The target was the GGDEF domain of the Escherichia coli diguanylate cyclase DgcM.

Target sequence: QDYSLLLIDTDRFKHINDLYGHSKGDEVLCALARTLESCARKGDLVFRWGGEEFVLLLPRTPLDTALSLAETIRVSVAKVSISGLPRFTVSIGVAHHEGNESIDELFKRVDDALYRAKNDGRNRVLAA

Starting antibody Fv, numbered sequentially along each chain: VH: QVQLVQSGAEVKKPGASVKVSCKASGYTSTSSIYHWVRQAPGQGLEWMGWIFTNYGITNYAQKVQGRVTMTADTSTSTAYMDLRSLRSDDTAVYYCARQIKFSNRLVWGQGTTVTVSS VL: DIVMTQTPLSLSVTPGQPASISCKSSQSQGYSSARSSVYWYLQKPGQPPQLLIYETSNRASGVPDRFSGSGSGTDFTLKISRVEAEDVGIYYCMQVVFFRLTFGQGTKVEIK

Predicted starting complex, target first:
Amino acid sequence: QDYSLLLIDTDRFKHINDLYGHSKGDEVLCALARTLESCARKGDLVFRWGGEEFVLLLPRTPLDTALSLAETIRVSVAKVSISGLPRFTVSIGVAHHEGNESIDELFKRVDDALYRAKNDGRNRVLAA
Amino acid sequence: QVQLVQSGAEVKKPGASVKVSCKASGYTSTSSIYHWVRQAPGQGLEWMGWIFTNYGITNYAQKVQGRVTMTADTSTSTAYMDLRSLRSDDTAVYYCARQIKFSNRLVWGQGTTVTVSS
Amino acid sequence: DIVMTQTPLSLSVTPGQPASISCKSSQSQGYSSARSSVYWYLQKPGQPPQLLIYETSNRASGVPDRFSGSGSGTDFTLKISRVEAEDVGIYYCMQVVFFRLTFGQGTKVEIK
């Protein structure tokens, strides 16, 4: 199966909720969802996972194309303006499905890449 | 509004196979994630796996791995669960559940009773 | 794998009295995981599960405000402020991790 996976997390989302309230946090998630859908192609799937994370499944998409889309998303999110809220960013893990690996192994790899992006300073895209 | 309608009850002997269908009606997209969940008499809910319909990507629970195949026909908006080598402890109500976009919320089918007895 | 543990497994409640159900997640995932969310379902006899609470604390459409959910981390609670006869059934908590569903064992609620 030829596909790539993006795991996207809103940077410092708890901080946004704590300082600006959950209503502003919800606005952030809505803006992120809109940005993801505007960047996604027909046939791409955008799913929310957990409180502040999104998953994109990109069928028939090699790693270099997936990384380019992830960077477009990161930049686009950084430009979003919400009244009463400072700019916010996302961190993104990217993986391309390889060989005989299971979907659980792929999710683990992309999750590890996201974790590294967050630990390396956030607001960045890392490949698994 | 999406509704899920499952195939009718089945009675099977040990060693046989069963294939349960789950048809989505109403306005739906062709891309979806369907879960299969079963419930043995007097027992709790047990997740069996999911399928991402457009691309046949599946993930199966360890307990049924090797005996289950989940498929979908996007032209008819129907998901299928085929369970092989049936045992008496596979007696259960089998539910399909469709995941609502942008949430982990589910729309449930009505359930299909499968009875495995000699 | 994540294990969801519900307590109690059975409740017998006088009508009009409160009820509380606990759900505890094992958190068996590896490194950084997203903040956990829990979903609460009510299953009445012969019916599929019906959603009560999504994402820990949000009531689904049409769910009375006597139902509330709370929690964070690994510990989650469903509360019914005043149990009514229509609330009888089995309550399940559920967690979703990369689309894998994990259910608690269920809590049977009865009127005494």

All structures and binding outcomes here were computed, not measured.

Round 1 changed light-chain Gly30 to Ser and Ser37 to Tyr. Gly30 had no stable contact, and Ser37 grazed target Gly51. Given these edits, the binder was predicted to bind about as well as the starting design, which remained the template for further edits. Ser30 and Tyr37 hydrogen-bonded to target Asp111 and Glu53, respectively, perhaps offset by a lost salt bridge between light-chain Arg100 and target Asp104.

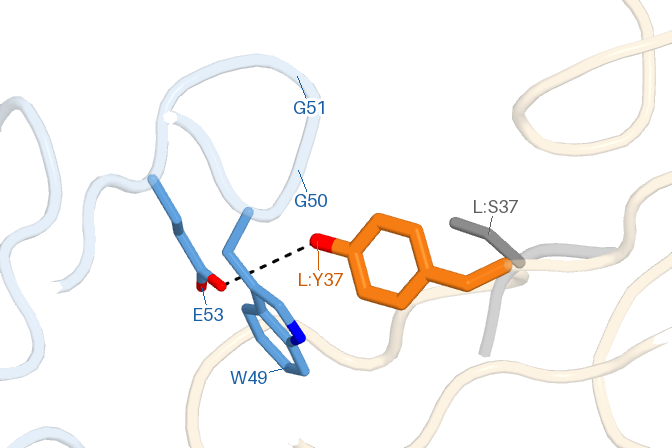
Light-chain Ser37 to Tyr, with the old side chain (gray) overlaid on the new pose (new side chain orange) beside target Trp49, Gly50, Gly51 and Glu53 (blue). Throughout, dashed lines are the polar contacts of just the one model drawn; the description keeps to bonds found in a majority of the models.

Round 2 changed heavy-chain Ile33 to Leu and Lys101 to Glu, plus light-chain Gly30 to Ser. Ile33 had touched target Phe47, and Lys101 had paired with target Glu37. Following these edits, predicted binding was essentially unaltered. The pose shifted and Glu101 made no lasting contact, but Leu33 added target Leu45, possibly compensating.

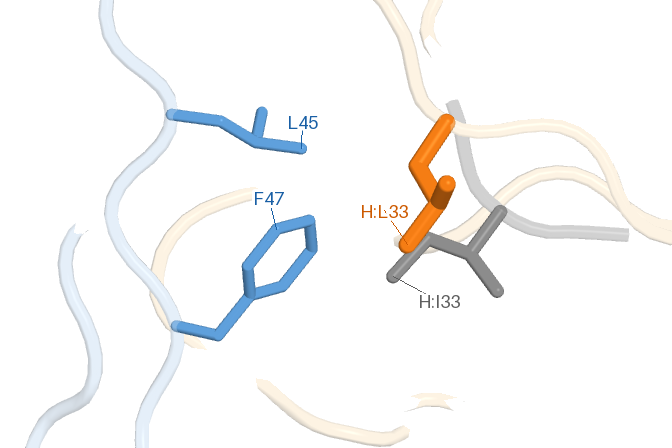
Heavy-chain Ile33 to Leu, beside target Leu45 and Phe47.

Round 3 changed heavy-chain Phe52 to Ile and Tyr55 to Leu, plus light-chain Arg35 to Ser. The aromatics had covered target Leu45, Leu57 and Pro59, while Arg35 skimmed target Gly50. The edits were expected to leave binding much as it was. In a shifted pose, Leu55 took over that hydrophobic patch and Ile52 met target Phe47, apparently an even trade.

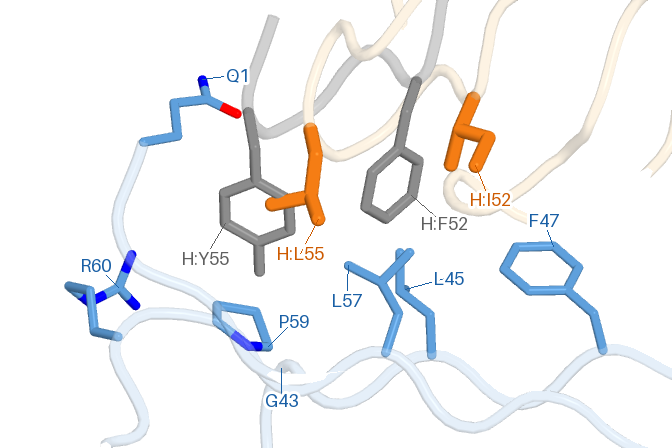
Heavy-chain Phe52 to Ile and Tyr55 to Leu, near target Leu45, Phe47, Leu57 and Pro59.

Round 4 changed heavy-chain Phe52 to Met and Thr58 to Val, plus light-chain Val97 to Ile. Phe52 had rested on target Leu45 and Leu57, Val97 on target Trp49, and Thr58 had no steady partner. The modeled complex suggested no real change in binding. Met52 preserved the leucine contacts and Val58's backbone bonded to target Gln1, but Ile97 eased off target Trp49.

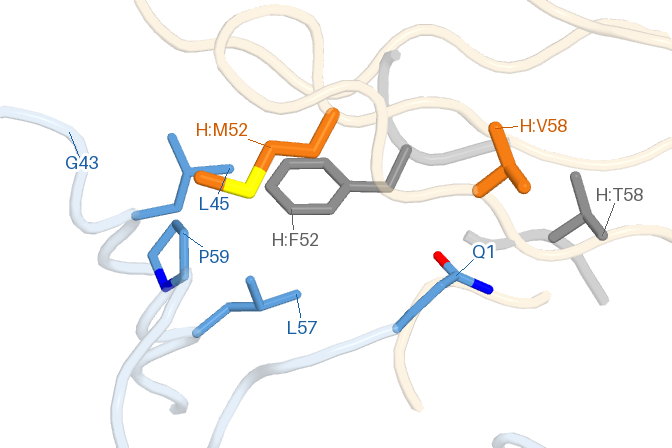
Heavy-chain Phe52 to Met and Thr58 to Val, near target Gln1, Leu45 and Leu57.

Round 5 changed heavy-chain Phe52 to Leu, plus light-chain Glu55 to Asp and Phe98 to Met. Their target partners had been Leu45 and Leu57, Arg48, and Phe107, respectively. Carrying these edits, the binder was predicted to attach about as firmly. All those contacts survived, probably because each replacement conserved charge or hydrophobicity.

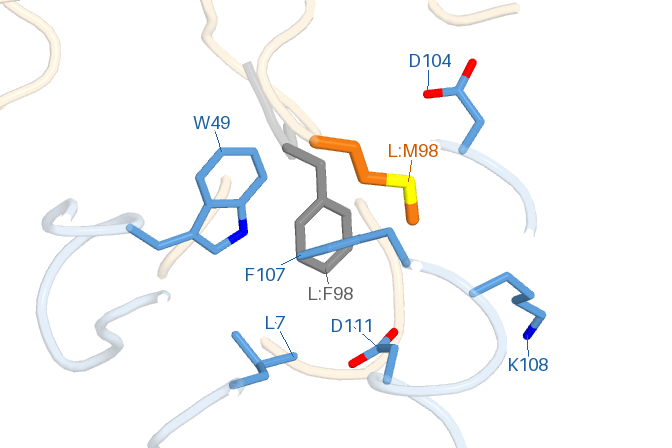
Light-chain Phe98 to Met, near target Trp49 and Phe107.

Round 6 changed heavy-chain Ile33 to Leu and Tyr55 to Leu, plus light-chain Tyr31 to Lys. These had touched target Phe47, Pro59 and, faintly, Tyr115, respectively. Given these edits, the binder was predicted to bind slightly better, and it became the template. Leu55 added target Tyr3, and Lys31 settled against target Tyr115. Both leucines had appeared in neutral rounds, hinting at a contribution from lysine without isolating it.

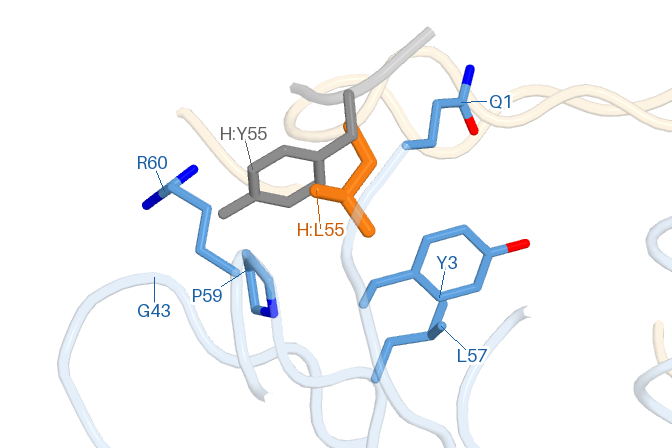
Heavy-chain Tyr55 to Leu, near target Tyr3 and Pro59.

Round 7 changed heavy-chain Lys101 to Glu, plus light-chain Val96 to Met and Val97 to Ser. In this template Lys101 had brushed target Val46 and Phe47, Val97 had brushed target Trp49, and Val96 was unengaged. Following the edits, predicted binding was reduced. The new residues remained marginal, but heavy-chain Asn59 and light-chain Ser32 lost hydrogen bonds to the target, suggesting an indirect effect.

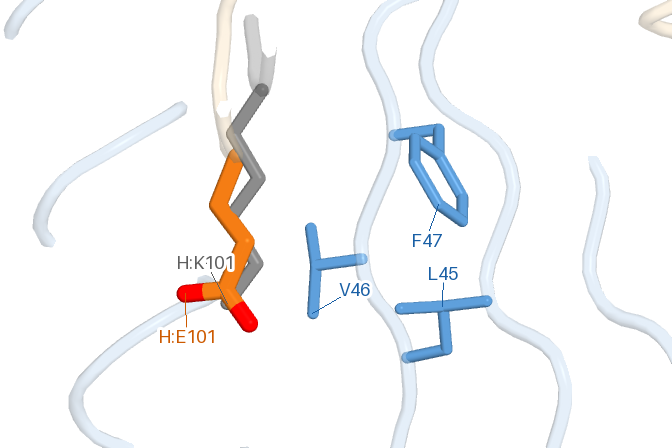
Heavy-chain Lys101 to Glu, near target Leu45, Val46 and Phe47.

Round 8 paired heavy-chain Lys101 to Glu with light-chain Arg35 to Asn. Arg35 had lain against target Trp49 and formed salt bridges with target Glu53 and Asp111. The pair was expected to leave binding about level. Asn35 kept only the tryptophan contact, so those bridges seemed dispensable.

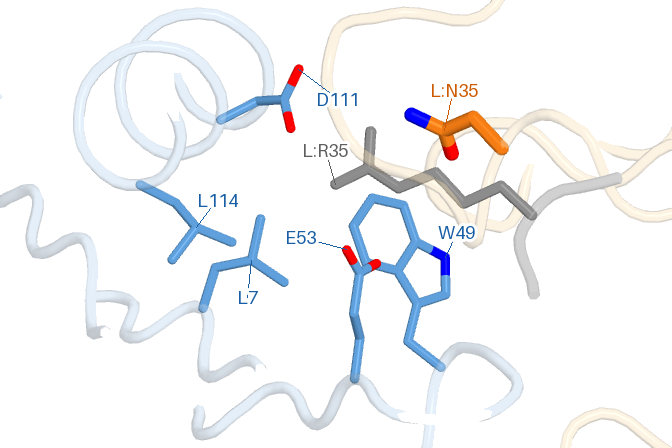
Light-chain Arg35 to Asn, near target Trp49, Glu53 and Asp111.

Round 9 changed light-chain Ala34 to Asp, Arg35 to Asn and Val96 to Met. Ala34 had touched target Gly50 and Gly51, Arg35 held its salt bridges, and Val96 had no steady partner. The modeled complex suggested slightly tighter binding, and this became the template. None of the new residues engaged the target steadily. However, light-chain Lys31 and Ser32 gained hydrogen bonds to target Asp111, so the loop may have settled more favorably.

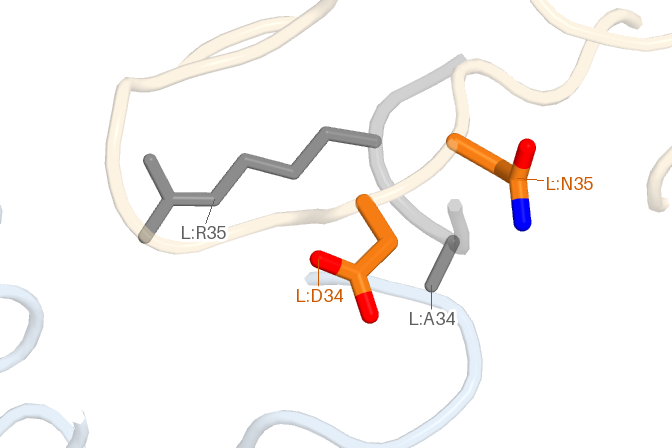
Light-chain Ala34 to Asp and Arg35 to Asn, with the old binder overlaid on the new pose and no target residue close enough to draw.

Round 10 changed heavy-chain Ser32 to Leu and Asn104 to Tyr, plus light-chain Phe98 to Met. The first two had skimmed the target's Phe47–Gly50 stretch, while Phe98 contacted target Trp49, Phe107 and Asp111. Carrying these edits, the binder was predicted to attach with similar firmness. Tyr104 leaned on target Arg48 while Met98 retained only target Phe107, plausibly cancelling out.

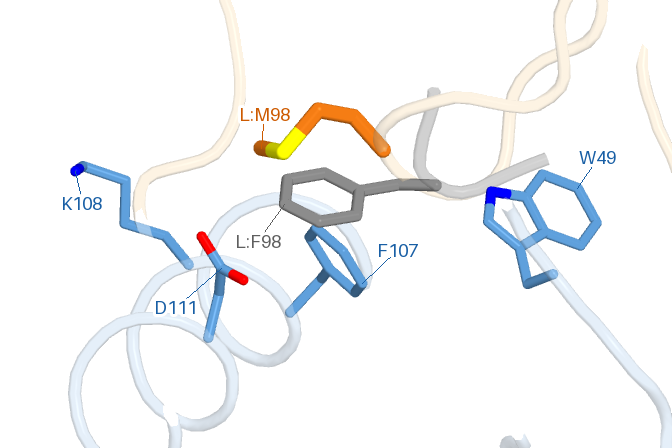
Light-chain Phe98 to Met, near target Trp49, Phe107 and Asp111.

Round 11 changed heavy-chain Asn54 to Gly and light-chain Lys31 to Tyr. Asn54 had bonded to the backbone of target Gly43, and Lys31 had engaged target Asp111, Asp112 and Tyr115. Given these edits, the binder was predicted to bind worse. Gly54 lost contact, and Tyr31 replaced the salt bridge to target Asp112 with a hydrogen bond. Either loss could have been responsible.

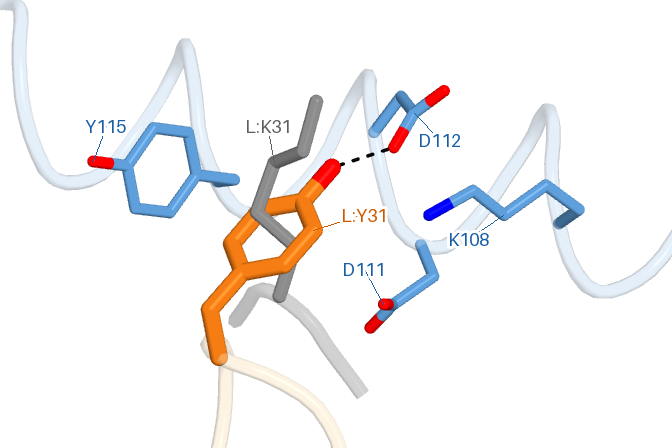
Light-chain Lys31 to Tyr, near target Asp111, Asp112 and Tyr115.

Round 12 changed heavy-chain Ser31 to Glu and Lys101 to Gln. Ser31 had touched target Leu45, and Lys101 had formed a salt bridge with target Glu37. Following these edits, predicted binding was enhanced, and both entered the template. Glu31 made little contact, whereas Gln101 lay across target Leu45 and Phe47 and hydrogen-bonded to the backbone of target Val46. The backbone of heavy-chain Phe102 also bonded there. A neutral amide probably suited this strand, which offered both nonpolar side chains and backbone partners.

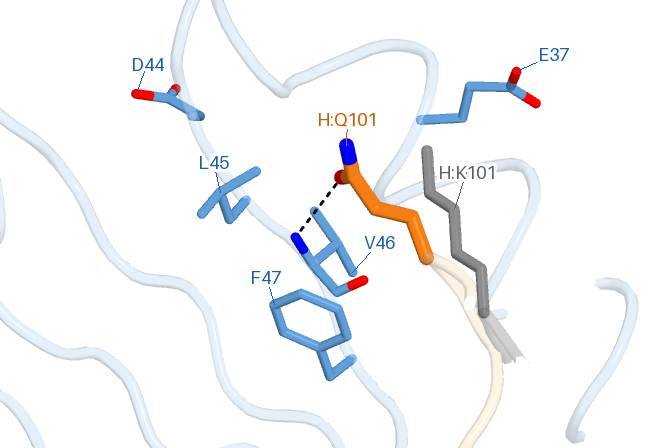
Heavy-chain Lys101 to Gln, near target Glu37, Leu45, Val46 and Phe47.

Round 13 changed heavy-chain Glu31 to Ile and light-chain Lys31 to Asn. Glu31 had grazed target Leu45, and Lys31 had paired with target Asp112. The edits were expected to weaken binding. Ile31 sat more closely against that leucine, but Asn31 offered the aspartate only a hydrogen bond, suggesting that the lost charge mattered.

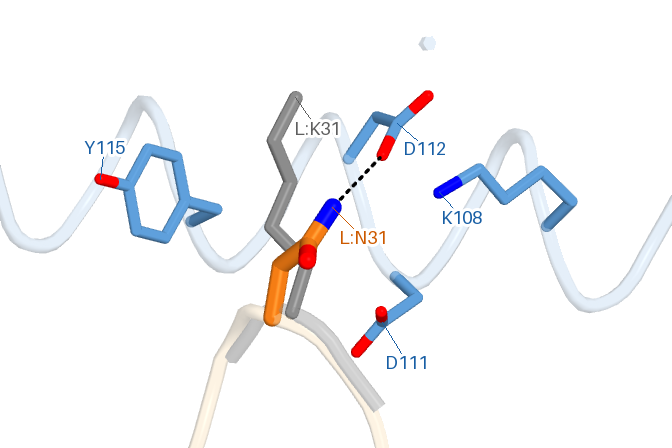
Light-chain Lys31 to Asn, near target Asp111, Asp112 and Tyr115.

Round 14 changed heavy-chain Gln101 to Trp and light-chain Lys31 to Ala, residues that had held target Val46 and Asp112, respectively. The modeled complex suggested far looser binding. Trp101 still covered target Leu45 and Phe47, but the hydrogen bonds to target Val46 vanished, and Ala31 left the target helix. Weakening both anchors together probably explained the large drop.

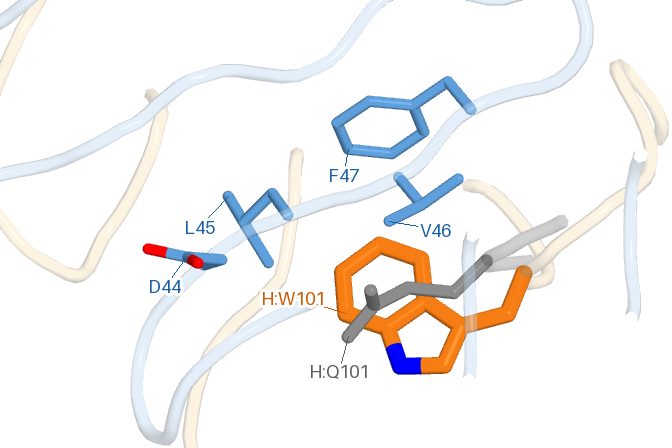
Heavy-chain Gln101 to Trp, near target Leu45, Val46 and Phe47.

Round 15 changed heavy-chain Phe52 to Ile, plus light-chain Lys31 to Arg and Phe99 to Thr. Phe52 had touched target Leu45 and Leu57, Lys31 the helix around target Asp112, and Phe99 target Phe47, Val55 and Phe107. Carrying these edits, the binder was predicted to attach less firmly. Arg31 bridged target Asp111 and Asp112 but approached the like-charged target Lys108. Thr99 kept only target Phe107, and light-chain Phe98 lost its aromatic partners, so thinner hydrophobic packing was a plausible cause.

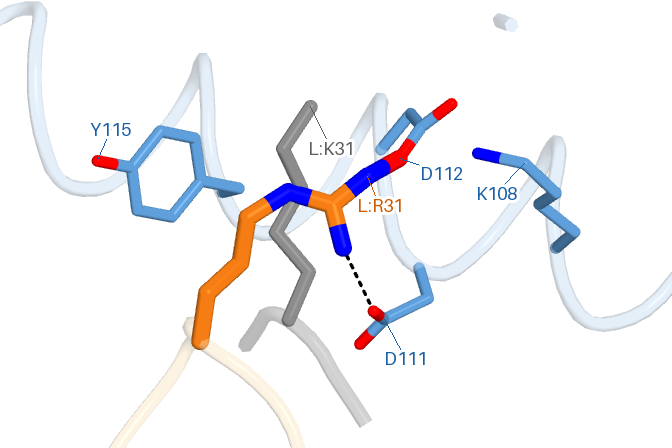
Light-chain Lys31 to Arg, near target Lys108, Asp111 and Asp112.

Round 16 changed light-chain Ser37 to Tyr and Phe99 to Pro. Ser37 had bonded to the backbone of target Gly50, and Phe99 had covered target Phe47, Val55 and Phe107. Given these edits, the binder was predicted to bind slightly better, and it became the template. Tyr37 hydrogen-bonded to target Glu52. Pro99 kept only target Phe107, but heavy-chain Leu33 and His35 closed against target Trp49. Tyr37 had brought no net gain in round 1, so any benefit from it probably depended on its surroundings.

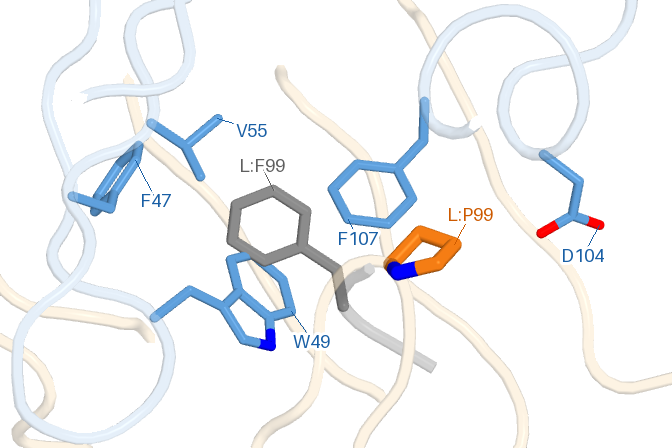
Light-chain Phe99 to Pro, near target Phe47, Trp49, Val55 and Phe107.

Round 17 changed heavy-chain Ser103 to Leu, plus light-chain Met96 to Tyr and Phe98 to Trp. Ser103 and Met96 had bonded backbone to backbone with target Arg48 and Gly50, respectively, while Phe98 touched target Trp49, Val55 and Phe107. Following these edits, predicted binding was reduced. Trp98 spread over more of the target, but those backbone bonds disappeared, suggesting that the added bulk displaced the loops.

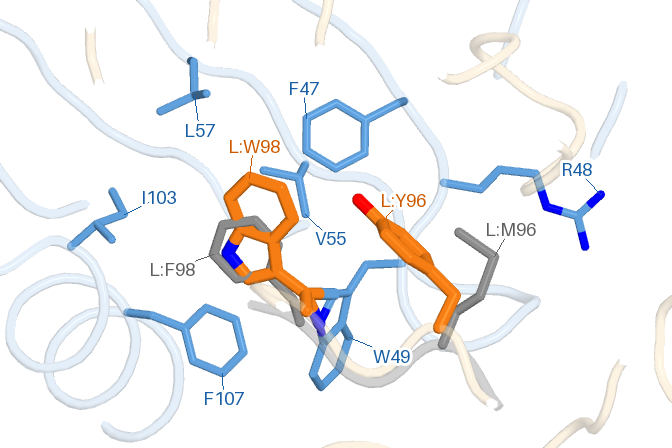
Light-chain Met96 to Tyr and Phe98 to Trp, near target Phe47, Trp49 and Phe107.

Round 18 changed heavy-chain Thr53 to Pro, Asn54 to Ala and Gln99 to Leu. Thr53 had been unengaged, while Asn54 and Gln99 bonded to the target backbone at Gly43 and Arg48. The edits were expected to weaken binding. Ala54 and Leu99 found target Leu45 and Trp49, but nonpolar contact apparently could not replace the amide hydrogen bonds.

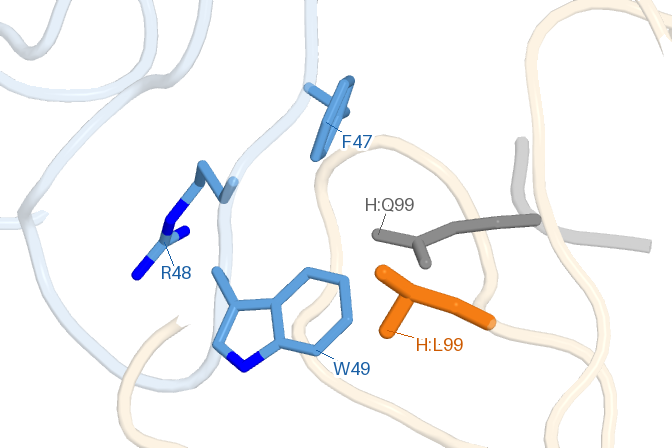
Heavy-chain Gln99 to Leu, near target Phe47, Arg48 and Trp49.

Round 19 changed heavy-chain Phe52 to Val and Ile57 to Gln. Phe52 had touched target Leu45, Phe47 and Leu57, and Ile57 target Tyr3 and Leu57. The modeled complex suggested essentially unchanged binding, and the template stood. Val52 retained the leucines and Gln57 hydrogen-bonded to target Tyr3, perhaps balancing the lost packing.

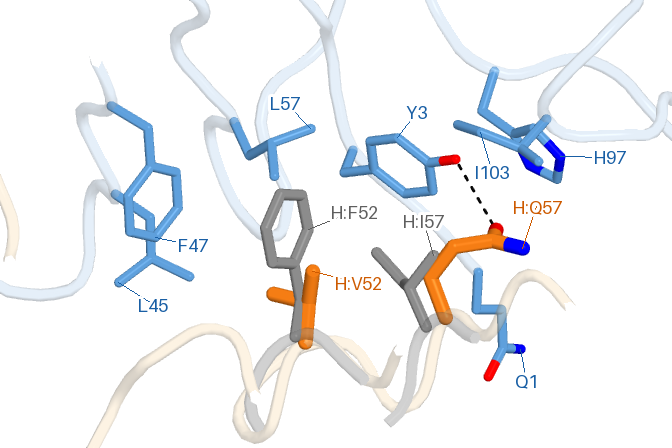
Heavy-chain Phe52 to Val and Ile57 to Gln, near target Tyr3, Leu45, Phe47 and Leu57.

The best design was the round 16 template, predicted to bind far better than the start. It carried heavy-chain Ser31 to Glu, Ile33 to Leu, Tyr55 to Leu and Lys101 to Gln, with light-chain Tyr31 to Lys, Ala34 to Asp, Arg35 to Asn, Ser37 to Tyr, Val96 to Met and Phe99 to Pro.

Final design: VH: QVQLVQSGAEVKKPGASVKVSCKASGYTSTESLYHWVRQAPGQGLEWMGWIFTNLGITNYAQKVQGRVTMTADTSTSTAYMDLRSLRSDDTAVYYCARQIQFSNRLVWGQGTTVTVSS VL: DIVMTQTPLSLSVTPGQPASISCKSSQSQGKSSDNSYVYWYLQKPGQPPQLLIYETSNRASGVPDRFSGSGSGTDFTLKISRVEAEDVGIYYCMQMVFPRLTFGQGTKVEIK

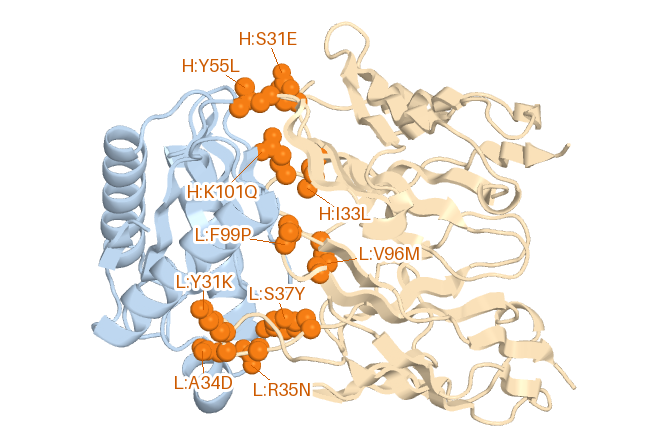
The final complex, with the target pale blue, the binder pale orange and side chains that differed from the start as orange spheres.

Although no edit was tested alone, the predictions favored a binder that hydrogen-bonded along the target backbone from Gly43 to Gly50. Amide side chains at heavy-chain 54, 99 and 101 did this, alongside the backbones of heavy-chain Phe102 and Ser103 and light-chain Met96. They also favored lysine at light-chain 31, facing target Asp112 and Tyr115, with polar light-chain Ser32 and Tyr37 meeting target Asp111 and Glu52.

Hydrophobic side chains at heavy-chain 33, 52 and 55 and light-chain 98 and 99 covered the target surface around Leu45, Phe47, Trp49, Pro59 and Phe107, and heavy-chain 52 tolerated several sizes. Salt bridges to target Glu37 and Glu53 appeared expendable. The predictions disfavored combinations that replaced light-chain Lys31, even with arginine, removed the backbone-binding amides, or added bulk around target Trp49 at the expense of backbone hydrogen bonds.